# Side-chain swaps in a minibinder against a bacterial SRPBCC family protein

The target was a bacterial SRPBCC family protein.

Target sequence: MGNDGVVGDCAQRERPIRVTREISAPAEVVWAVITKPGHLEHVHPFCEHNPVTEWPGAAARDKIHYRSGWVYERTFTHWVDGVGYDLDIGAPGEPTSHVSWRISPRSSGACRLAISVWPRSLTRIRGLQYLLRILVLGPMMRRYLRSVTKGVEWFVTQGEPVSANQFGTHPWFSQR

Starting binder sequence: MKRKMSPEEEEEKRRLARKIIERAKKAGPAKQIIGAILLLVLAEPDGELEALEAMADYYFGDDD

The predicted pose of the binder on its target:
């Protein structure tokens, strides 16, 4: 049993693209930040606008307007207070990717944030999809996720919203 | 929705394939393997052109 059995785990069992970050802040502080409506505007270096439709909880829904001009919708599917949440993300009317955010305490003043992505399929050929995920999507998505986790760390430790592209640009999400 | 490509989509598919091939020829072996994978996915009739172009731009994007 993986450590995601409490939150949304049954939807996907294959290996995700995953990034973790040790944050010098209590888990409850990070949780309070990632559960504020509109939080992506403060922590996400590629987010321009984060309007909320429904908040909070397992029925939450919001949008992320990327600086590139893409608009993706987030539909939350699981939500466990103090632990994490799961969501499906994608452009309107398009297939979605599955995402999980997890916080685990490390000490009274430190925690670990993990973001995992299960990308939507881009080919019917399963072996080719596997190669695409490992060799192409993996590095690309990990760079994206590292920037997001750095943004959360920055906001909780410095008290200031991230600047646009603070940790580098990204061809898909920065400027269009 | 999967469907047969229009003539416009087929032309964009060919343009993207030429872009990947041209840029992969200038790249090292690891990036050439990535290019080959992208070309194989692109060969499918209902390819995800926008996603594939974004991946190509990531690895072969602007010439620095």
């Amino acid at each position: 049993m993986g450590n995601d059995g409490v939150v949304g785990d049954c939807a996907q069992r294959e290996r995700p693209i995953r990034v973790t970050r040790e944050i010098s802040a209590p888990a409850e502080v990070v949780w309070a930040v990632i559960t504020k409506p509109g939080h992506l505007e403060h922590v996400h270096p590629f987010c321009e606008h984060n309007p909320v439709t429904e908040w909070p909880g397992a029925a939450a829904r919001d949008k992320i307007h990327y600086r590139s001009g893409w608009v993706y919708e987030r539909t939350f599917t699981h939500w466990v207070d103090g632990v994490g949440y799961d969501l499906d993300i994608g452009a309107p009317g398009e297939p979605t990717s599955h995402v999980s955010w997890r916080i685990s305490p490390r000490s009274s003043g430190a925690c670990r944030l993990a973001i995992s992505v299960w990308p939507r399929s881009l080919t019917r050929i399963r072996g080719l999809q596997y190669l695409l995920r490992i060799l192409v999507l993996g590095p690309m998505m990990r760079r994206y996720l590292r920037s997001v986790t750095k943004g959360v760390e920055w906001f909780v430790t410095q008290g200031e919203p991230v600047s646009a592209n603070q940790f580098g640009t990204h061809p898909w999400f920065s400027q269009r | 929705m999967k469907r047969k490509m229009s003539p416009e989509e087929e032309e964009e598919k060919r343009r993207l394939a030429r872009k990947i091939i041209e840029r992969a020829k200038k790249a090292g072996p690891a990036k050439q393997i990535i290019g080959a994978i992208l070309l194989l996915v692109l060969a499918e009739p209902d390819g995800e052109l926008e996603a594939l172009e974004a991946m190509a731009d990531y690895y072969f994007g602007d010439d620095d």

Every structure, and every verdict on whether a swap strengthened, weakened or maintained binding, came from computation rather than measurement.

## E50D + Y58F

E50D + Y58F left predicted binding essentially unchanged. In the binder's third helix, D50 kept the glutamate's contact with target W70 and added W172. F58, lacking the tyrosine hydroxyl, retained target M140, R143 and P171 and also met P139. Binder M55, however, lost touch with target L122. The starting design remained the incumbent.

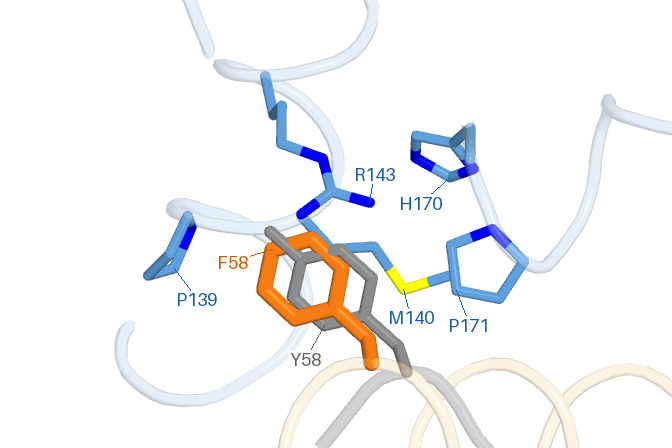
Y58F near target P139, M140, R143 and P171, with the old side chain gray, the new one orange and target residues blue. Here and below, any dashes link polar atoms that lie close in one sampled model; the description keeps to bonds found in a majority of the models.

## Y58L + Y59I

Y58L + Y59I produced a large predicted loss. Binder Y58 had rested against target M140, R143 and P171, while Y59 had touched target V136 and hydrogen-bonded to its backbone. The candidate could not be placed reliably on the target. Smaller aliphatic side chains may have covered this surface less well than the rings.

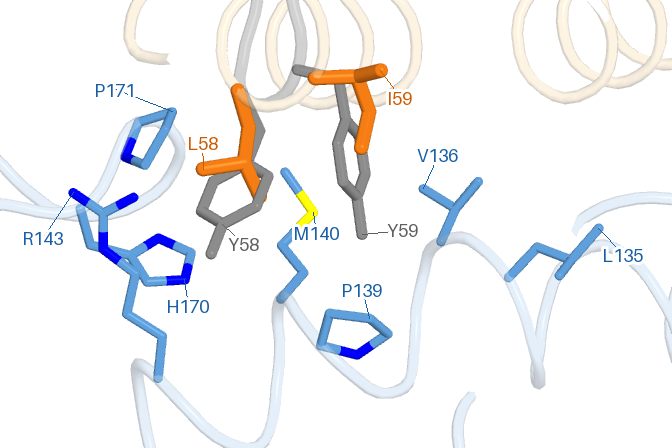
Y58L + Y59I beside target V136, M140, R143 and P171.

## I34T + Y58G

I34T + Y58G was far inferior by the score, and its binding mode was uncertain. Threonine put a polar group where I34, in the binder's second helix, had met target V136. Glycine removed the ring lying against target M140, R143 and P171. Either swap could have eroded hydrophobic contact.

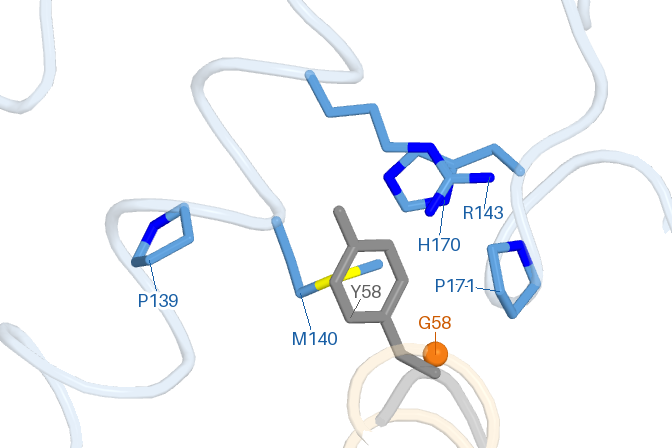
Y58G with target M140, R143 and P171.

## E44L + A51W

A large predicted loss followed E44L + A51W. Binder loop residue E44 had hydrogen-bonded to target T123 and the R124 backbone, which a leucine side chain cannot do. Tryptophan might also have been too bulky where A51 had adjoined target L122. No dependable model of the complex emerged to test either explanation.

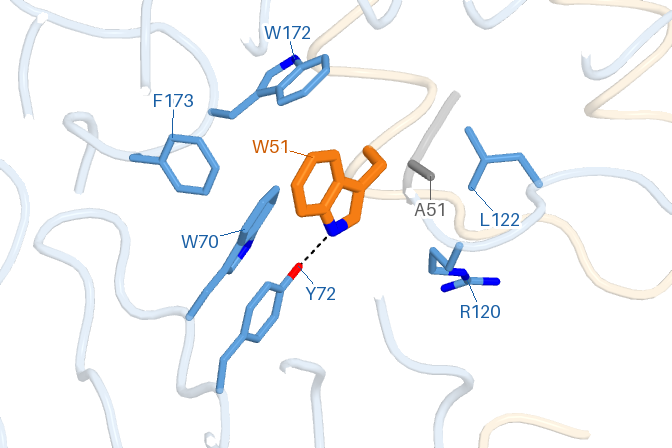
A51W among target W70, R120, L122 and W172.

## A54V + M55F

A54V + M55F was inferior by the score. Binder V54 still touched target W172. F55 kept methionine's contacts with target L122, V136, L137 and M140 but exchanged L132 for W172, and binder L38 replaced I34 against target V136. The bulkier, stiffer pair may have fitted this hydrophobic patch less comfortably.

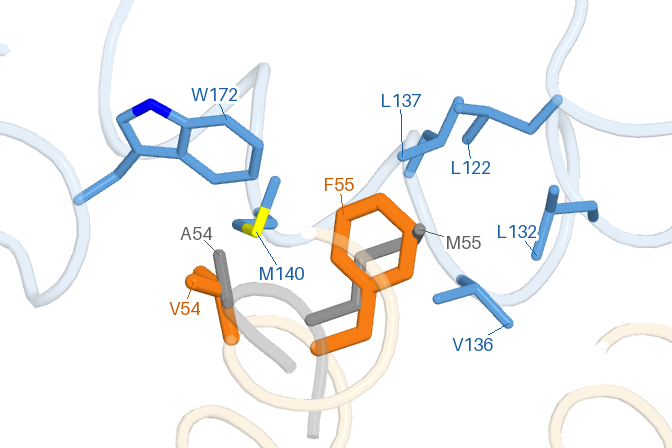
A54V + M55F against target L122, L132, V136, M140 and W172.

## I34V + E48R

With I34V + E48R, the predicted loss was large and the binder's placement unresolved. Binder E48 had touched target L122 and formed a salt bridge with R120, so arginine would probably have turned attraction into repulsion. Shortening I34 beside target V136 could also have contributed.

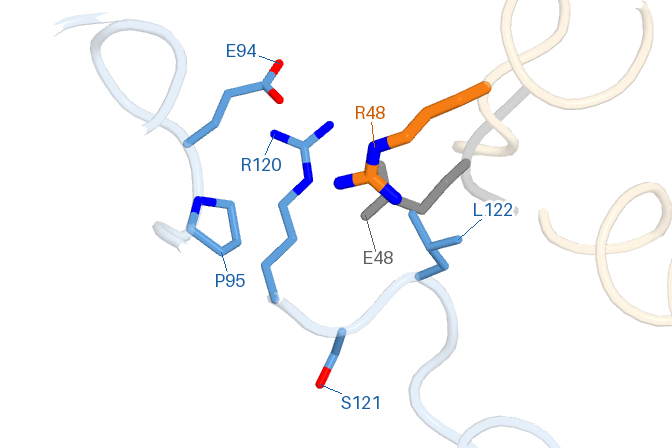
E48R near target R120 and L122.

## E48D + Y58F

E48D + Y58F gave a predicted gain and became the incumbent. The shorter D48 preserved the salt bridge to target R120 while giving up contact with L122, and F58 again added target P139. Binder K2 also no longer lay near the like-charged target R124. Because Y58F had made no net difference alongside E50D, the gain may have depended on D48, although neither swap was tested alone.

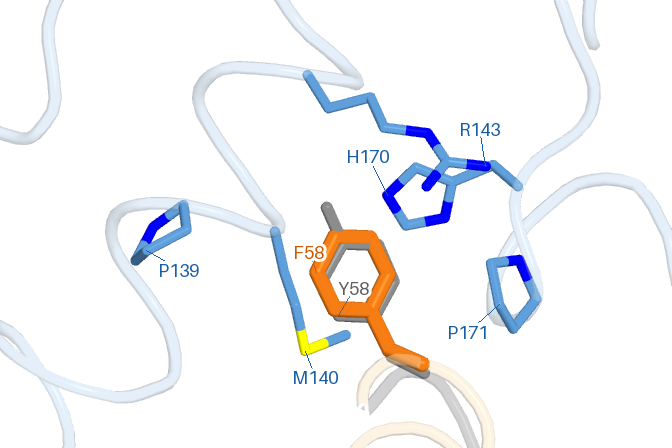
Y58F alongside target P139, M140, R143 and P171.

## V41I + F58L

V41I + F58L proved far inferior by the score, yielding no trustworthy arrangement of the complex. Binder V41 had nestled against target T123, L128 and L132, where an extra carbon might have caused crowding. Leucine removed the ring spanning target P139, M140, R143 and P171, echoing the earlier candidates without an aromatic residue at 58.

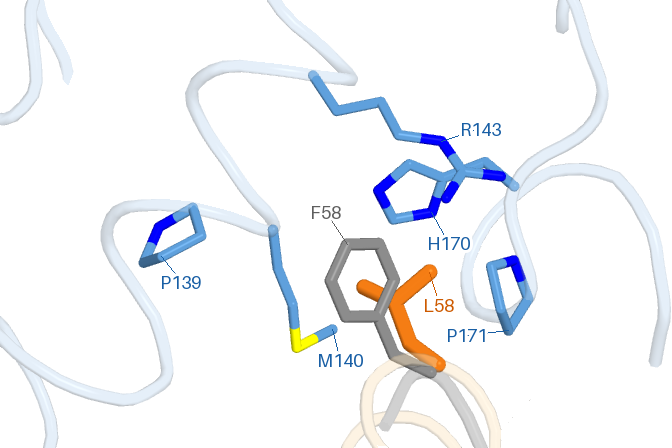
F58L, laid onto the earlier design's pose, with target P139, M140, R143 and P171.

## E50D + Y59W

E50D + Y59W was superior by the score, and both swaps were carried forward. D50 again touched target W172 as well as W70. Binder Y59 had hydrogen-bonded to the backbone of target L135 and V136; tryptophan kept only the V136 bond but extended its nonpolar contact from V136 to P139. The broader ring plausibly helped, though its contribution was not isolated.

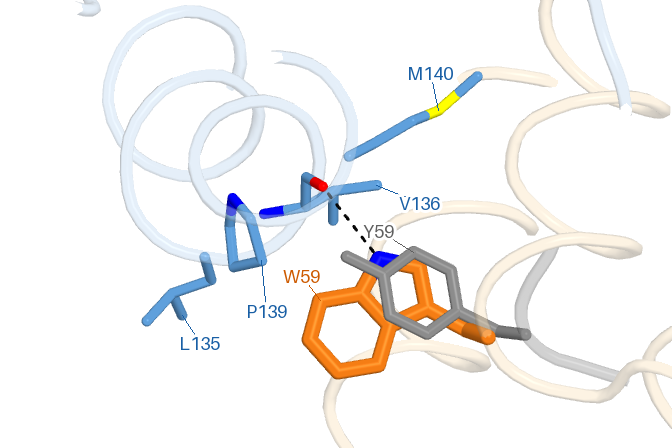
Y59W beside target L135, V136 and P139.

## E44S + F58Y

E44S + F58Y brought a large predicted loss. Binder S44 only grazed target T123 and I125, forfeiting the glutamate's hydrogen bonds to T123 and the R124 backbone. Restoring tyrosine at 58 removed the contact with target P139. Both parts of the interface therefore thinned at once.

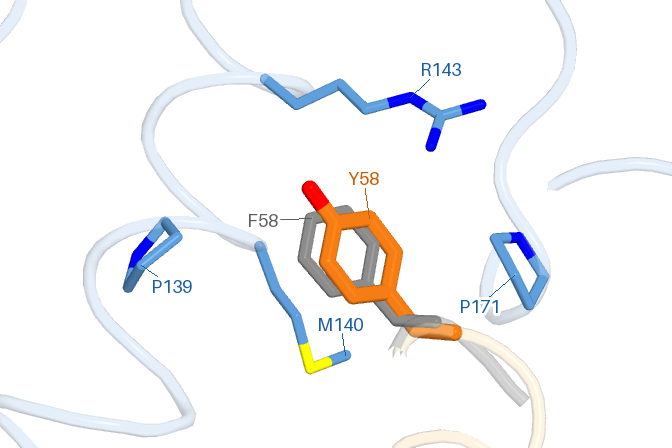
F58Y facing target P139, M140, R143 and P171.

## R3P + E44Q

R3P + E44Q was level with the incumbent by the score and was not retained. Neither arginine nor proline at binder position 3 engaged the target consistently. Q44 lost the hydrogen bonds to target T123 and R124 and leaned against I125 instead. Those bonds thus appeared dispensable here, perhaps because a polar side chain of similar length still suited the target loop.

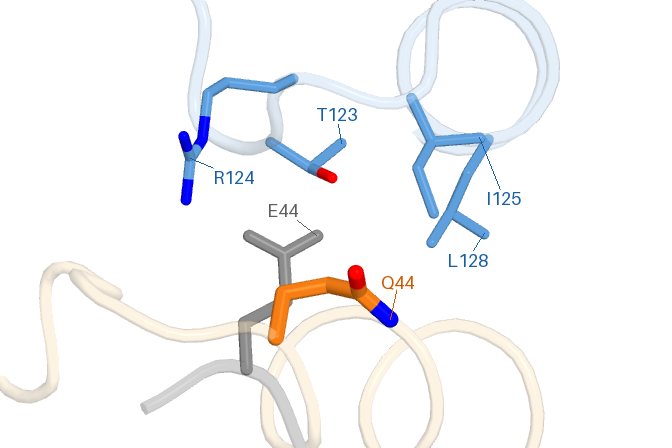
E44Q near target T123, R124 and I125.

## E44L + D50P

The candidate E44L + D50P was far inferior by the score. Binder L44 traded its hydrogen bonds for contact with target I125, much as Q44 had, so that trade alone did not explain the result. P50 kept target W70 but lost W172. Proline may have disturbed the third helix, or leucine may have been too nonpolar for the loop.

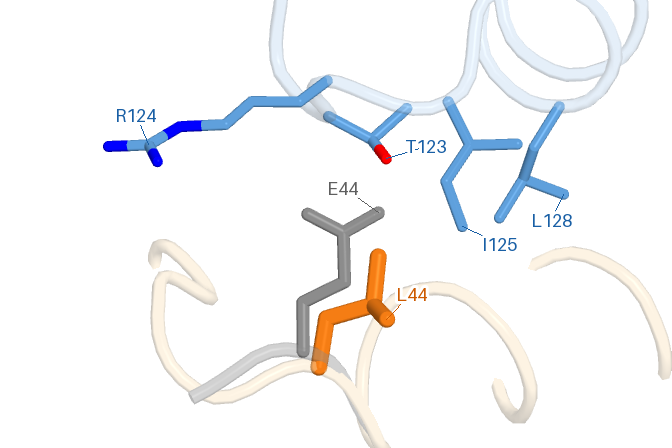
E44L next to target T123, R124 and I125.

## V41T + E44R

V41T + E44R incurred a large predicted loss and left the docking geometry in doubt. Threonine introduced a hydroxyl where binder V41 had met target L128 and L132. Arginine replaced the glutamate bonded to target T123 and the R124 backbone, possibly setting a positive charge against R124. Both were plausible liabilities.

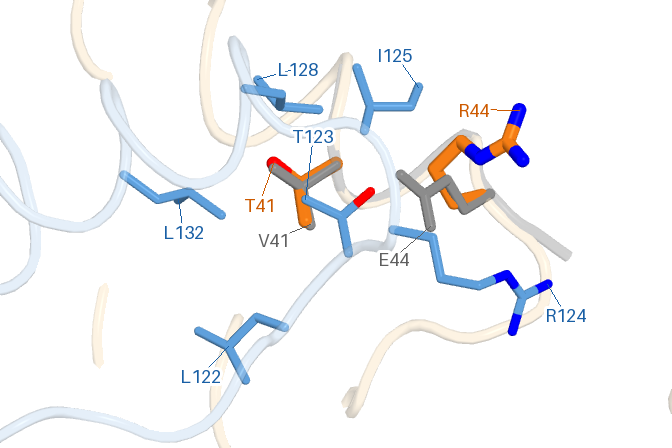
V41T + E44R with target T123, R124, L128 and L132.

## A54G + D57E

A predicted gain made A54G + D57E the new incumbent. Binder A54 had contacted target P171 and W172, whereas glycine merely brushed them and M140. The longer E57 settled against P171, which aspartate had scarcely reached. Binder A51 gained a backbone hydrogen bond to target W172, M55 reached the same residue, and L38 met target V136. Removing the methyl group may have let the helix approach W172 more closely, consistent with the earlier loss when V54 was present.

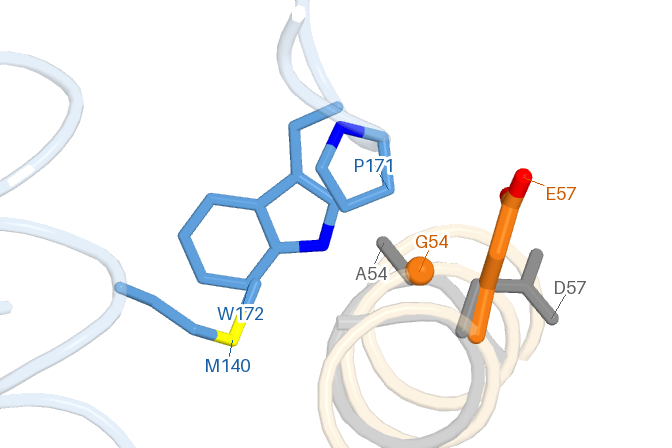
A54G + D57E beside target M140, P171 and W172.

## I37V + L40A

I37V + L40A made no appreciable difference to predicted binding, and the incumbent stood. Binder V37 kept target L132 and exchanged L135 for L131, while A40 still touched target L128 as leucine had. Binder I34 lost its contact with target V136. This stretch of the second helix seemed to tolerate smaller nonpolar residues.

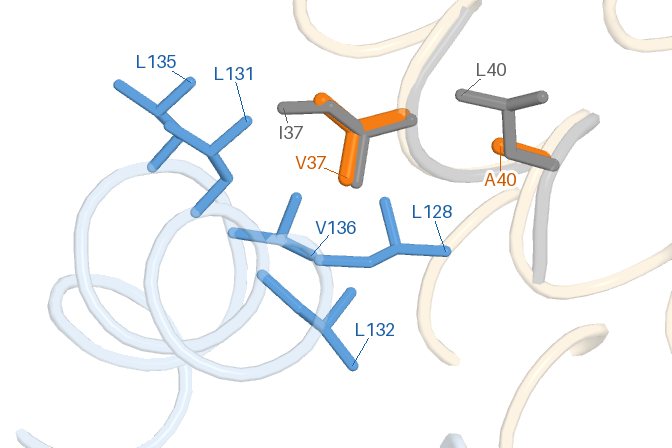
I37V + L40A along target L128, L131, L132 and L135.

## L38W + E44R

For L38W + E44R, the outcome was a large predicted loss, with no credible bound structure. Tryptophan may have overfilled the space between binder position 38 and target V136. R44 again replaced a hydrogen-bonding glutamate with a positive charge near target R124, but the two effects could not be separated.

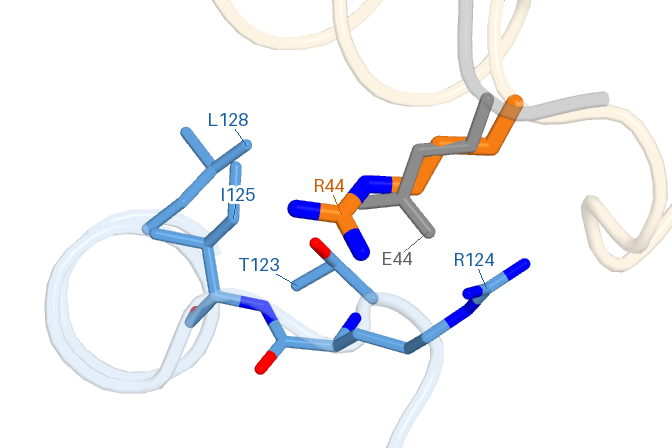
E44R, laid onto the earlier design's pose, near target T123, R124 and I125.

## The final design and the target's preferences

The best design carried E48D + D57E + A54G + E50D + Y58F + Y59W. It was far superior to the start by the score, and its interface was predicted with confidence.

Final binder sequence: MKRKMSPEEEEEKRRLARKIIERAKKAGPAKQIIGAILLLVLAEPDGDLDALEGMAEFWFGDDD

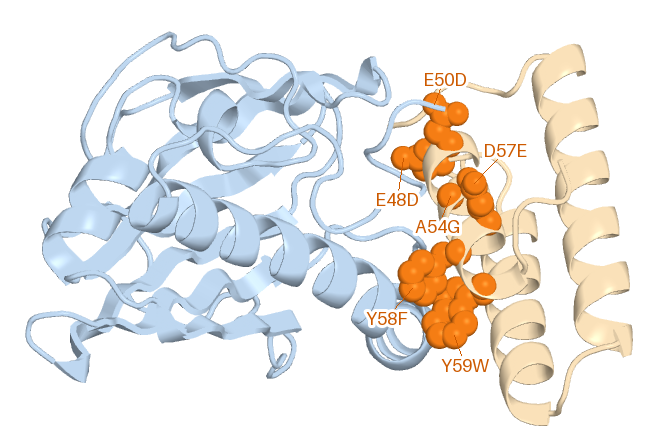
The final complex, with the target pale blue, the binder pale orange and side chains that differ from the start as orange spheres.

Because swaps came in pairs, preferences at single positions remained inferences. The predictions favored a hydrophobic core in which binder I34, I37, L38, L40 and V41 covered target L128, L132, L135 and V136, while M55 lay against target L122, V136, L137, M140 and W172. Smaller residues were tolerated at 37 and 40. The preferred third helix had aromatic F58 and W59 over the target surface from V136 to R143, small A51 and G54 near W172, D50 against W70 and E57 against P171.

At the polar edge, the predictions favored acidic binder residues, with D48 paired with target R120, D46 with R124, and E44 hydrogen-bonded to T123 and the R124 backbone, although glutamine was tolerated at 44. They disfavored candidates with arginine at 44 or 48, serine or leucine at 44, no ring at 58, proline at 50, threonine at 34 or 41, or added bulk at 38, 41, 51, 54 or 55.